User: The target is a VRR-NUC domain-containing protein from Enterobacterales.

Target sequence: MEEQAALIEWADKTVIDGIRIGDYLIHIPNEGKRGPKAAIDAKRLGVRAGVPDLFLVLPRGGYAGLWVEMKSNTGIPSSVQIKWMNKLICEGYAVALCHGFRRGKDSIMKYIAK

Starting nanobody: QWQLVESGGGLVQAGGSLRLSCTASGFTFSKFPLGWYRQTAGNEREWVALIASDGSTDYADSVKGRFTISRDNAKNTVYLQMNSLKPEDTAVYYCTALDLNSPDLIRRYWGQGTPVTVSS

Here is the predicted structure of the unmutated complex.
Amino acid sequence: MEEQAALIEWADKTVIDGIRIGDYLIHIPNEGKRGPKAAIDAKRLGVRAGVPDLFLVLPRGGYAGLWVEMKSNTGIPSSVQIKWMNKLICEGYAVALCHGFRRGKDSIMKYIAK
Amino acid sequence: QWQLVESGGGLVQAGGSLRLSCTASGFTFSKFPLGWYRQTAGNEREWVALIASDGSTDYADSVKGRFTISRDNAKNTVYLQMNSLKPEDTAVYYCTALDLNSPDLIRRYWGQGTPVTVSS
Repeated sequence: MEEQAALIEWADKTVIDGIRIGDYLIHIPNEGKRGPKAAIDAKRLGVRAGVPDLFLVLPRGGYAGLWVEMKSNTGIPSSVQIKWMNKLICEGYAVALCHGFRRGKDSIMKYIAK
Repeated sequence: QWQLVESGGGLVQAGGSLRLSCTASGFTFSKFPLGWYRQTAGNEREWVALIASDGSTDYADSVKGRFTISRDNAKNTVYLQMNSLKPEDTAVYYCTALDLNSPDLIRRYWGQGTPVTVSS
């Protein structure tokens, strides 16, 4: 949570090659507790369990974009997250698993330079 | 340099059992999620089973209760025990490994596939 917020803040303040990173970095809101009505509405609108936390909408190096899963230092992907990662890789996206802000920043910077 | 090699496929009668194996060389499985997919002619690969590095498992609905995925990290091998086989289980079975420890992007590895035919 805090590490992801730091990454978004960094992205909003960072310009690389004339591109503000935060303008292309999307958070997929599939975490957090919802009340019954909000949970029903989210499902009806296509919220899907296991989708990675962030999507960078920039094609680079033959990839259609970069998906980023943010994990704590001890976190591991769930089976549903692994299924999504496999699907995204099959469809031509890059996927990174990032344990914290610094790893997330490095992954995004390395991807953009592709 | 690295590769995944499946074995154990073959012809079996409906109701029978087979055990597929997949062994890695050139890298170590122990921290990788592993899985099995299958493919029939003219169709995309269908997910069958996965096992995480912590041993937790998940299965496609069509095989739950009949198939069991397991891993032996000492032998660098993942298994798929297939019981109560049905003709619709006929496919080429592929093992896969997901390298979550890559310092850059997650990499996915595929085996060459092992054919399974279930006759009535």

Expert: Every structure and change in binding described here is predicted, not measured.

User: Can you help me understand how p.Ala52Asn, numbered sequentially along the nanobody, affects recognition of the target?

Expert: Recognition is predicted to improve. Ala52 in CDR2 only grazes target Ile82, whereas the asparagine amide hydrogen-bonds to the backbone of target Pro77. Binder Asp58 also gains packing and a hydrogen bond with target Ser79, so the benefit may reflect a better fit across this patch. This mutant becomes the parent sequence.

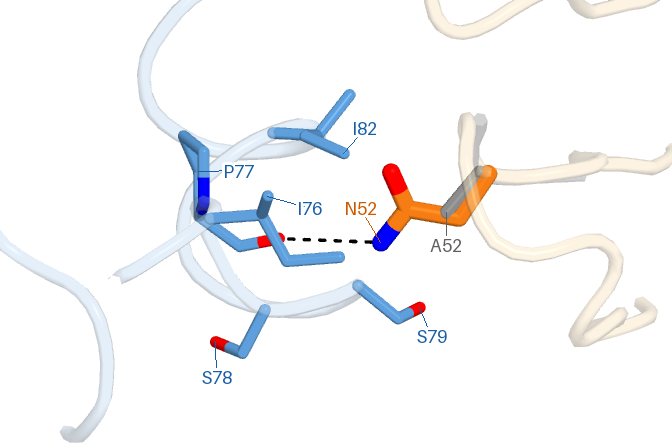
The p.Ala52Asn swap, with the old side chain gray, the new one orange, and target residues including Pro77, Ser79 and Ile82 blue. These views use one predicted model apiece and draw its polar contacts as dashes; the text follows the consensus of the predictions, so the two can differ.

User: Is binding lower or higher after p.Pro33Val?

Expert: Neither; predicted binding is essentially the same. Proline and valine at this CDR1 position both rest against target Ile82, so either small nonpolar side chain seems sufficient. Swaps that bring no improvement are not carried forward.

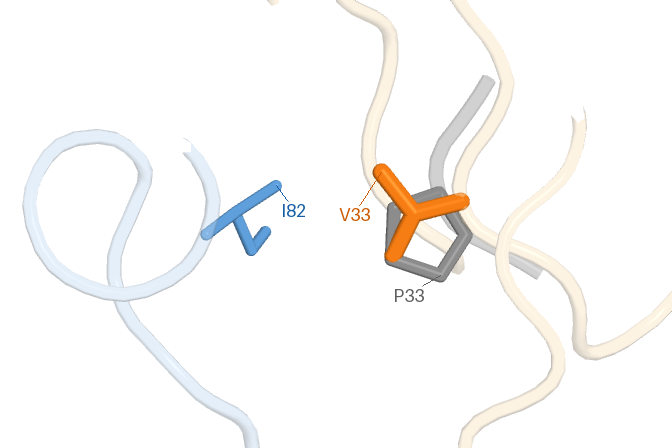
The p.Pro33Val swap beside target Ile82.

User: Tell me whether the p.Arg108Asn mutant gains or loses affinity.

Expert: It gains predicted affinity. Arg108 in CDR3 hydrogen-bonds to the backbone of target Asn86 and lies against Ile89 and Cys90. Asparagine bonds to Asn86 and keeps Ile89 but leaves Cys90. Elsewhere, binder Leu98 meets target Ile82 and binder Asp104 forms a salt bridge with target Lys110, while binder Asp58 loses its bridge to target Lys83. A shorter, uncharged side chain may settle better against this helix. The swap joins the parent sequence.

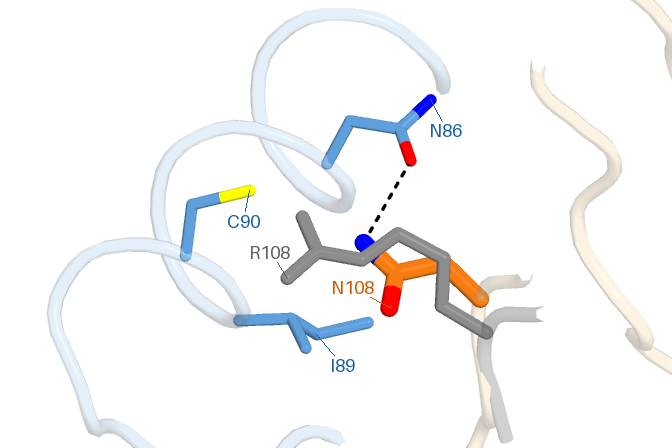
The p.Arg108Asn swap with target Asn86, Ile89 and Cys90.

User: I'm worried p.Ser53Arg might wreck binding. Should I be?

Expert: No, it is predicted to leave binding alone. Ser53 in CDR2 skims target Ile76, and the much longer arginine still only brushes Gly75 and Ile76, suggesting a peripheral position. Binder Asp104 loses its hold on target Lys110 without evident cost.

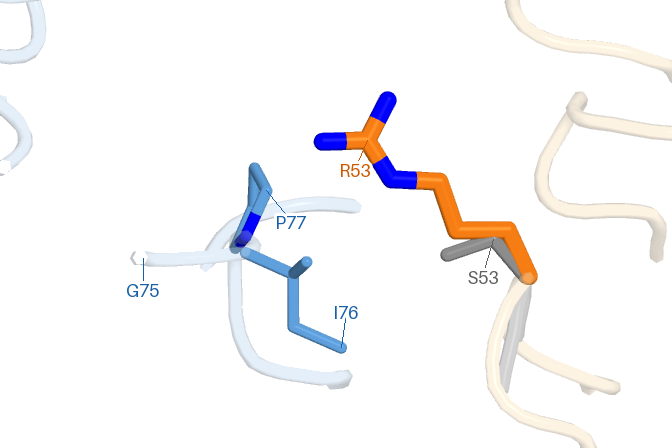
The p.Ser53Arg swap with target Gly75, Ile76 and Pro77.

User: Briefly, how does p.Asp54Met fare against the parent sequence?

Expert: It fares about equally in the predictions. Asp54 in CDR2 leans on target Ile76, which methionine hardly reaches despite being hydrophobic. The bond from binder Asn52 to target Pro77 also disappears, so that bond alone may not explain the earlier gain.

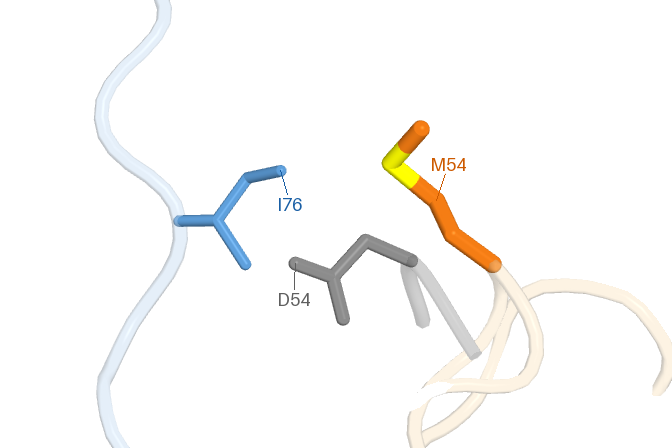
The p.Asp54Met swap beside target Ile76.

User: I wonder what p.Asp104Tyr does to recognition of the target.

Expert: Predicted recognition looks essentially the same. Asp104 in CDR3 forms salt bridges with target Lys110 and Lys114. Tyrosine instead lies against target Ser107, Lys110, Tyr111 and Lys114, and hydrogen-bonds to the Tyr111 backbone. The broader contact may simply offset the lost charge pairing.

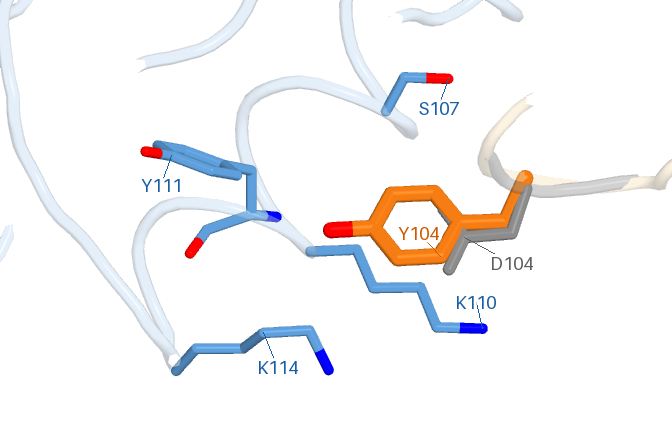
The p.Asp104Tyr swap with target Ser107, Lys110, Tyr111 and Lys114.

User: Does p.Ile106Thr make binding lower or higher?

Expert: Neither; modelled binding stays level. Ile106 in CDR3 contacts a hydrophobic target patch of Met85, Ile89, Val95, Ala96 and Leu97, and its backbone hydrogen-bonds to that of Val95, in a strand. Threonine keeps that bond and the packing with Ile89 and Val95, which seems enough, even as binder Asp104 parts from target Lys110.

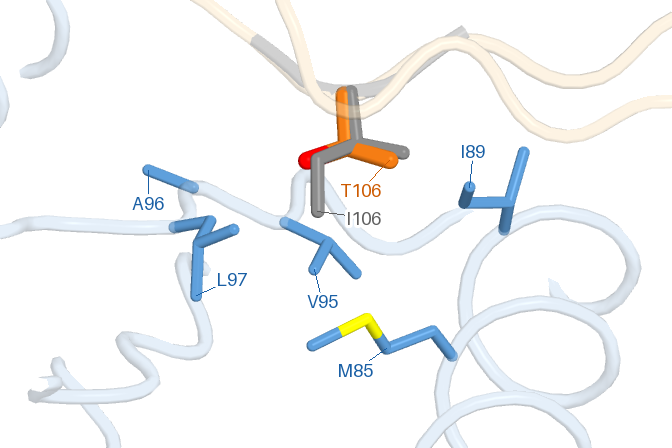
The p.Ile106Thr swap with target Met85, Ile89, Val95, Ala96 and Leu97.

User: Does the p.Asp54Glu mutant gain or lose affinity?

Expert: Neither; computed affinity is about unchanged. Glutamate lengthens this CDR2 side chain but preserves its charge and its contact with target Ile76. The salt bridge between binder Asp104 and target Lys110 drops out, again without apparent penalty.

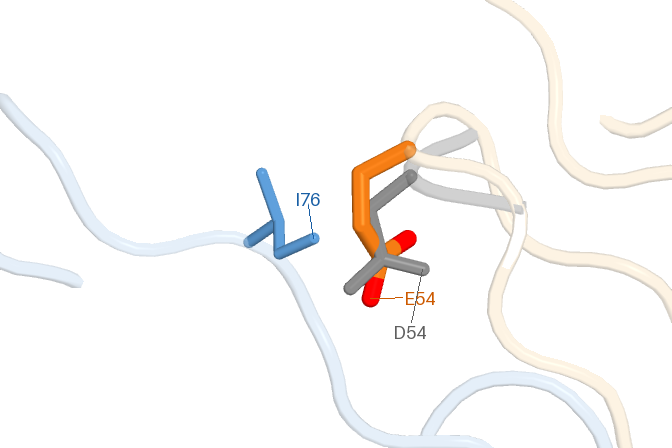
The p.Asp54Glu swap beside target Ile76.

User: Should I worry that p.Leu105Ile might ruin binding?

Expert: No, binding is expected to hold steady. Both isomers at this CDR3 position sit against target Tyr63 and Ala94, so the branching of the hydrophobic side chain appears unimportant. Binder Asp104 loses its bridge to target Lys110 here too.

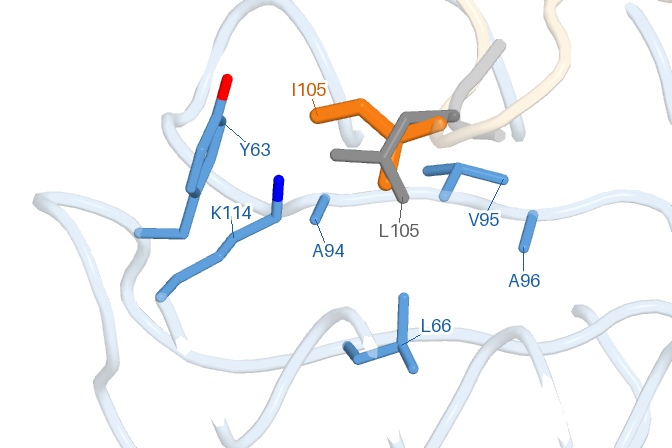
The p.Leu105Ile swap with target residues including Tyr63 and Ala94.

User: How does p.Leu50Thr compare with the parent sequence?

Expert: It is predicted to do about as well. Leu50 in CDR2 presses against target Ser79 and Ile82, while the smaller, more polar threonine only skims them. That packing probably contributes little.

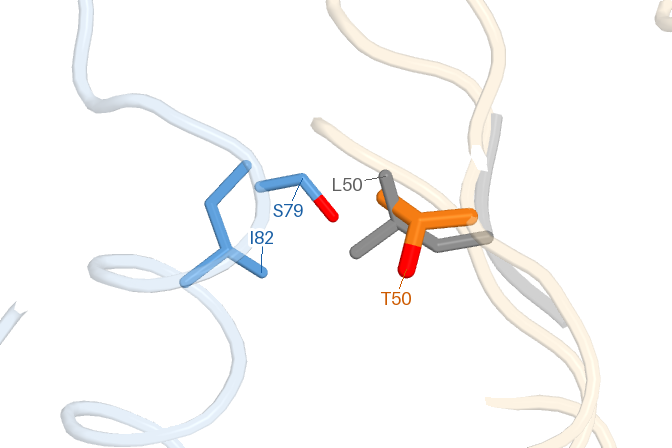
The p.Leu50Thr swap with target Ser79 and Ile82.

User: Help me understand the effect of p.Ile106Lys on recognition.

Expert: Recognition looks much the same in the model. Lysine gives up isoleucine's contacts with target Met85, Ile89 and Ala96, but retains Val95, Leu97 and the backbone bond. Binder Asp104 loses its bridge to target Lys114. Lysine's flexible hydrocarbon stem may cover part of the patch while holding its charge clear.

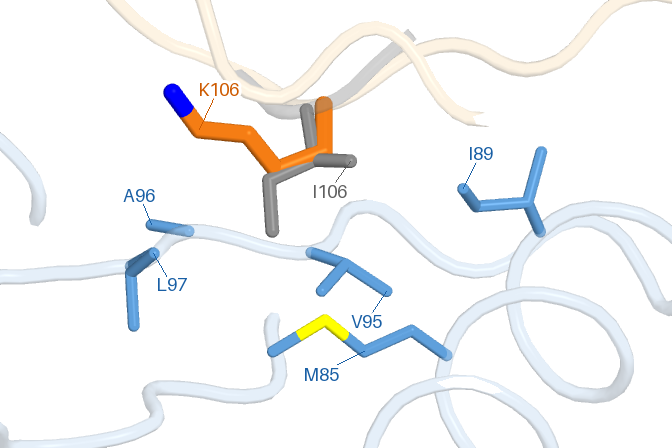
The p.Ile106Lys swap with target Met85, Ile89, Val95, Ala96 and Leu97.

User: Tell me whether affinity rises or falls with p.Asn108Leu.

Expert: Neither; predicted affinity is comparable. Leucine replaces the hydrogen bond to target Asn86 with packing and still meets Ile89. Binder Tyr37 now bonds to target Asn86, and binder Asp58 regains its bridge to target Lys83. These may compensate, or position 108 may just favor a medium, uncharged side chain.

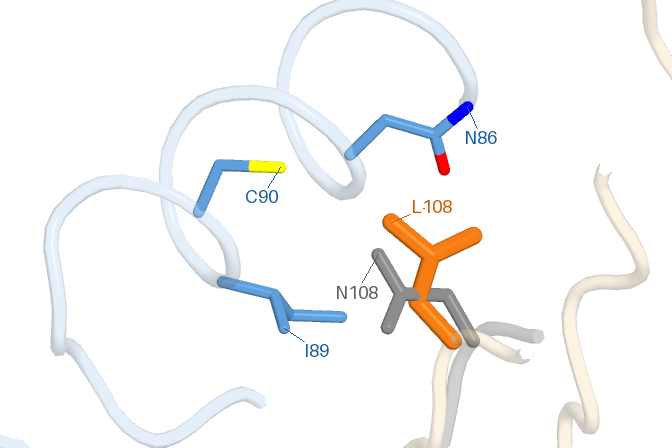
The p.Asn108Leu swap with target Asn86, Ile89 and Cys90.

User: I'm uneasy about what p.Ile106Trp might do to binding. Should I be?

Expert: Yes, binding is predicted to worsen greatly. Tryptophan still contacts target Val95, Ala96 and Leu97, but loses Met85, Ile89 and the backbone bond to Val95. Binder Asp104 also loses packing with target Lys110 and its bridge to Lys114. Threonine and lysine shed contacts harmlessly while keeping the backbone bond, so the bulky ring probably does its damage by pushing CDR3 off the strand. The swap is dropped.

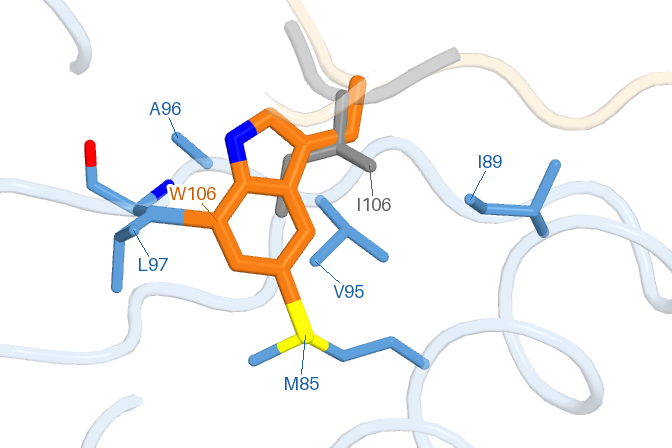
The p.Ile106Trp swap with target Met85, Ile89, Val95, Ala96 and Leu97.

User: Could you describe how the p.Asp58Arg mutant fares beside the parent sequence?

Expert: It fares worse in the predictions. Asp58 in CDR2 touches target Ser79 and hydrogen-bonds to it; arginine keeps the contact without the bond. Binder Asp104 also loses its bridge to target Lys114. The missing hydrogen bond, and perhaps positive charge near target Lys83, could explain the decline. Aspartate stays.

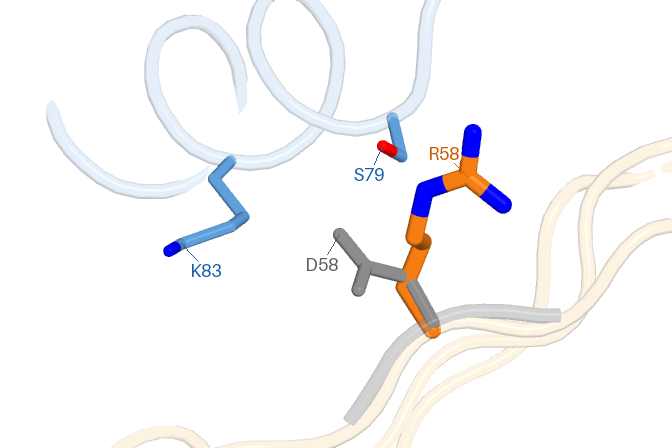
The p.Asp58Arg swap with target Ser79 and Lys83.

User: I wonder how well the binder recognises the target after p.Leu98Val.

Expert: Predicted recognition is about the same. Leu98 in CDR3 rests on target Ile82 and Met85, whereas the shorter valine only grazes Ile82 and Asn86. Binder Asp104 also stops packing against target Lys110. Leucine's full reach seems dispensable.

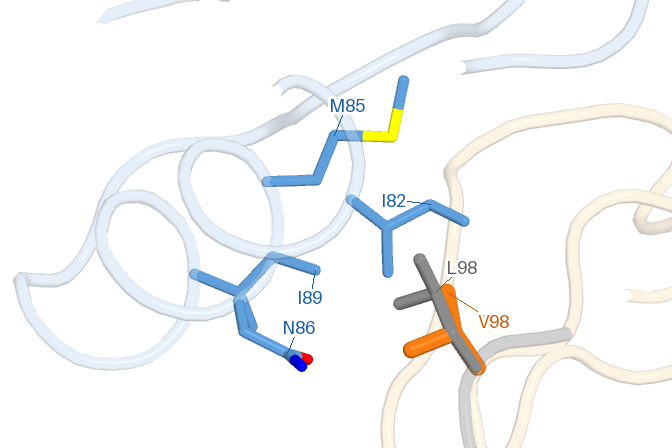
The p.Leu98Val swap with target Ile82, Met85, Asn86 and Ile89.

User: Is binding lower or higher after p.Ile106Val?

Expert: Higher, according to the prediction. Valine keeps the backbone bond to target Val95 and the packing with Ile89, Val95 and Ala96, while giving up Met85 and Leu97. The contacts alone don't explain the gain. Valine may fit more easily than isoleucine while matching the nonpolar patch better than threonine. This swap enters the parent sequence.

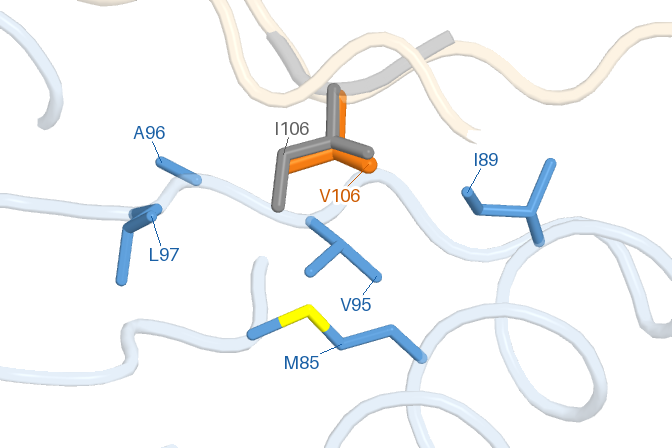
The p.Ile106Val swap with target Met85, Ile89, Val95, Ala96 and Leu97.

User: Which design is best overall?

Expert: The one combining p.Ala52Asn, p.Arg108Asn and p.Ile106Val. It is predicted to bind far better than the starting nanobody, with a confidently modelled interface.

Final sequence: QWQLVESGGGLVQAGGSLRLSCTASGFTFSKFPLGWYRQTAGNEREWVALINSDGSTDYADSVKGRFTISRDNAKNTVYLQMNSLKPEDTAVYYCTALDLNSPDLVRNYWGQGTPVTVSS

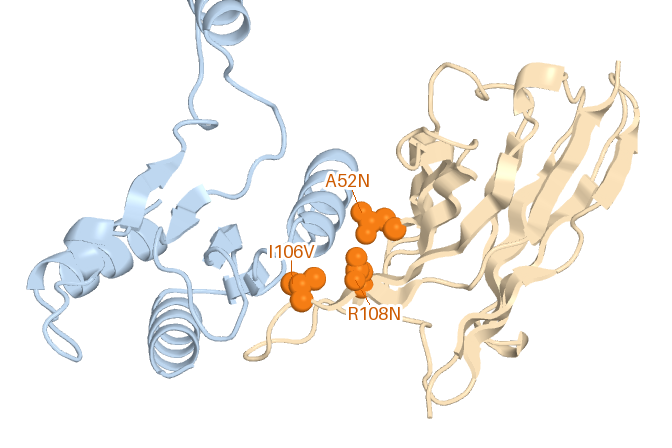
The whole final complex, with the target pale blue, the binder pale orange and side chains that differ from the start as orange spheres.

User: What does this target want from a binder?

Expert: The predictions favor a CDR3 whose backbone pairs with target Val95 through position 106, where compact, nonpolar valine does best among the residues tried. At binder position 108, they prefer asparagine or leucine to arginine against target Asn86 and Ile89. In CDR2, they favor polar partners: Asn52 for the backbone of target Pro77, and Asp58 for target Ser79.

Binder Pro33, Trp47, Leu50, Leu98, Leu100, Leu105 and Trp110 supply the surrounding nonpolar packing. Of these, positions 33, 50, 98 and 105 tolerate the swaps tried, and the others are untested. Changes at binder positions 53, 54 and 104 make little difference, even when they add contacts. The predictions argue against a bulky ring at 106 and against arginine at 58 or 108.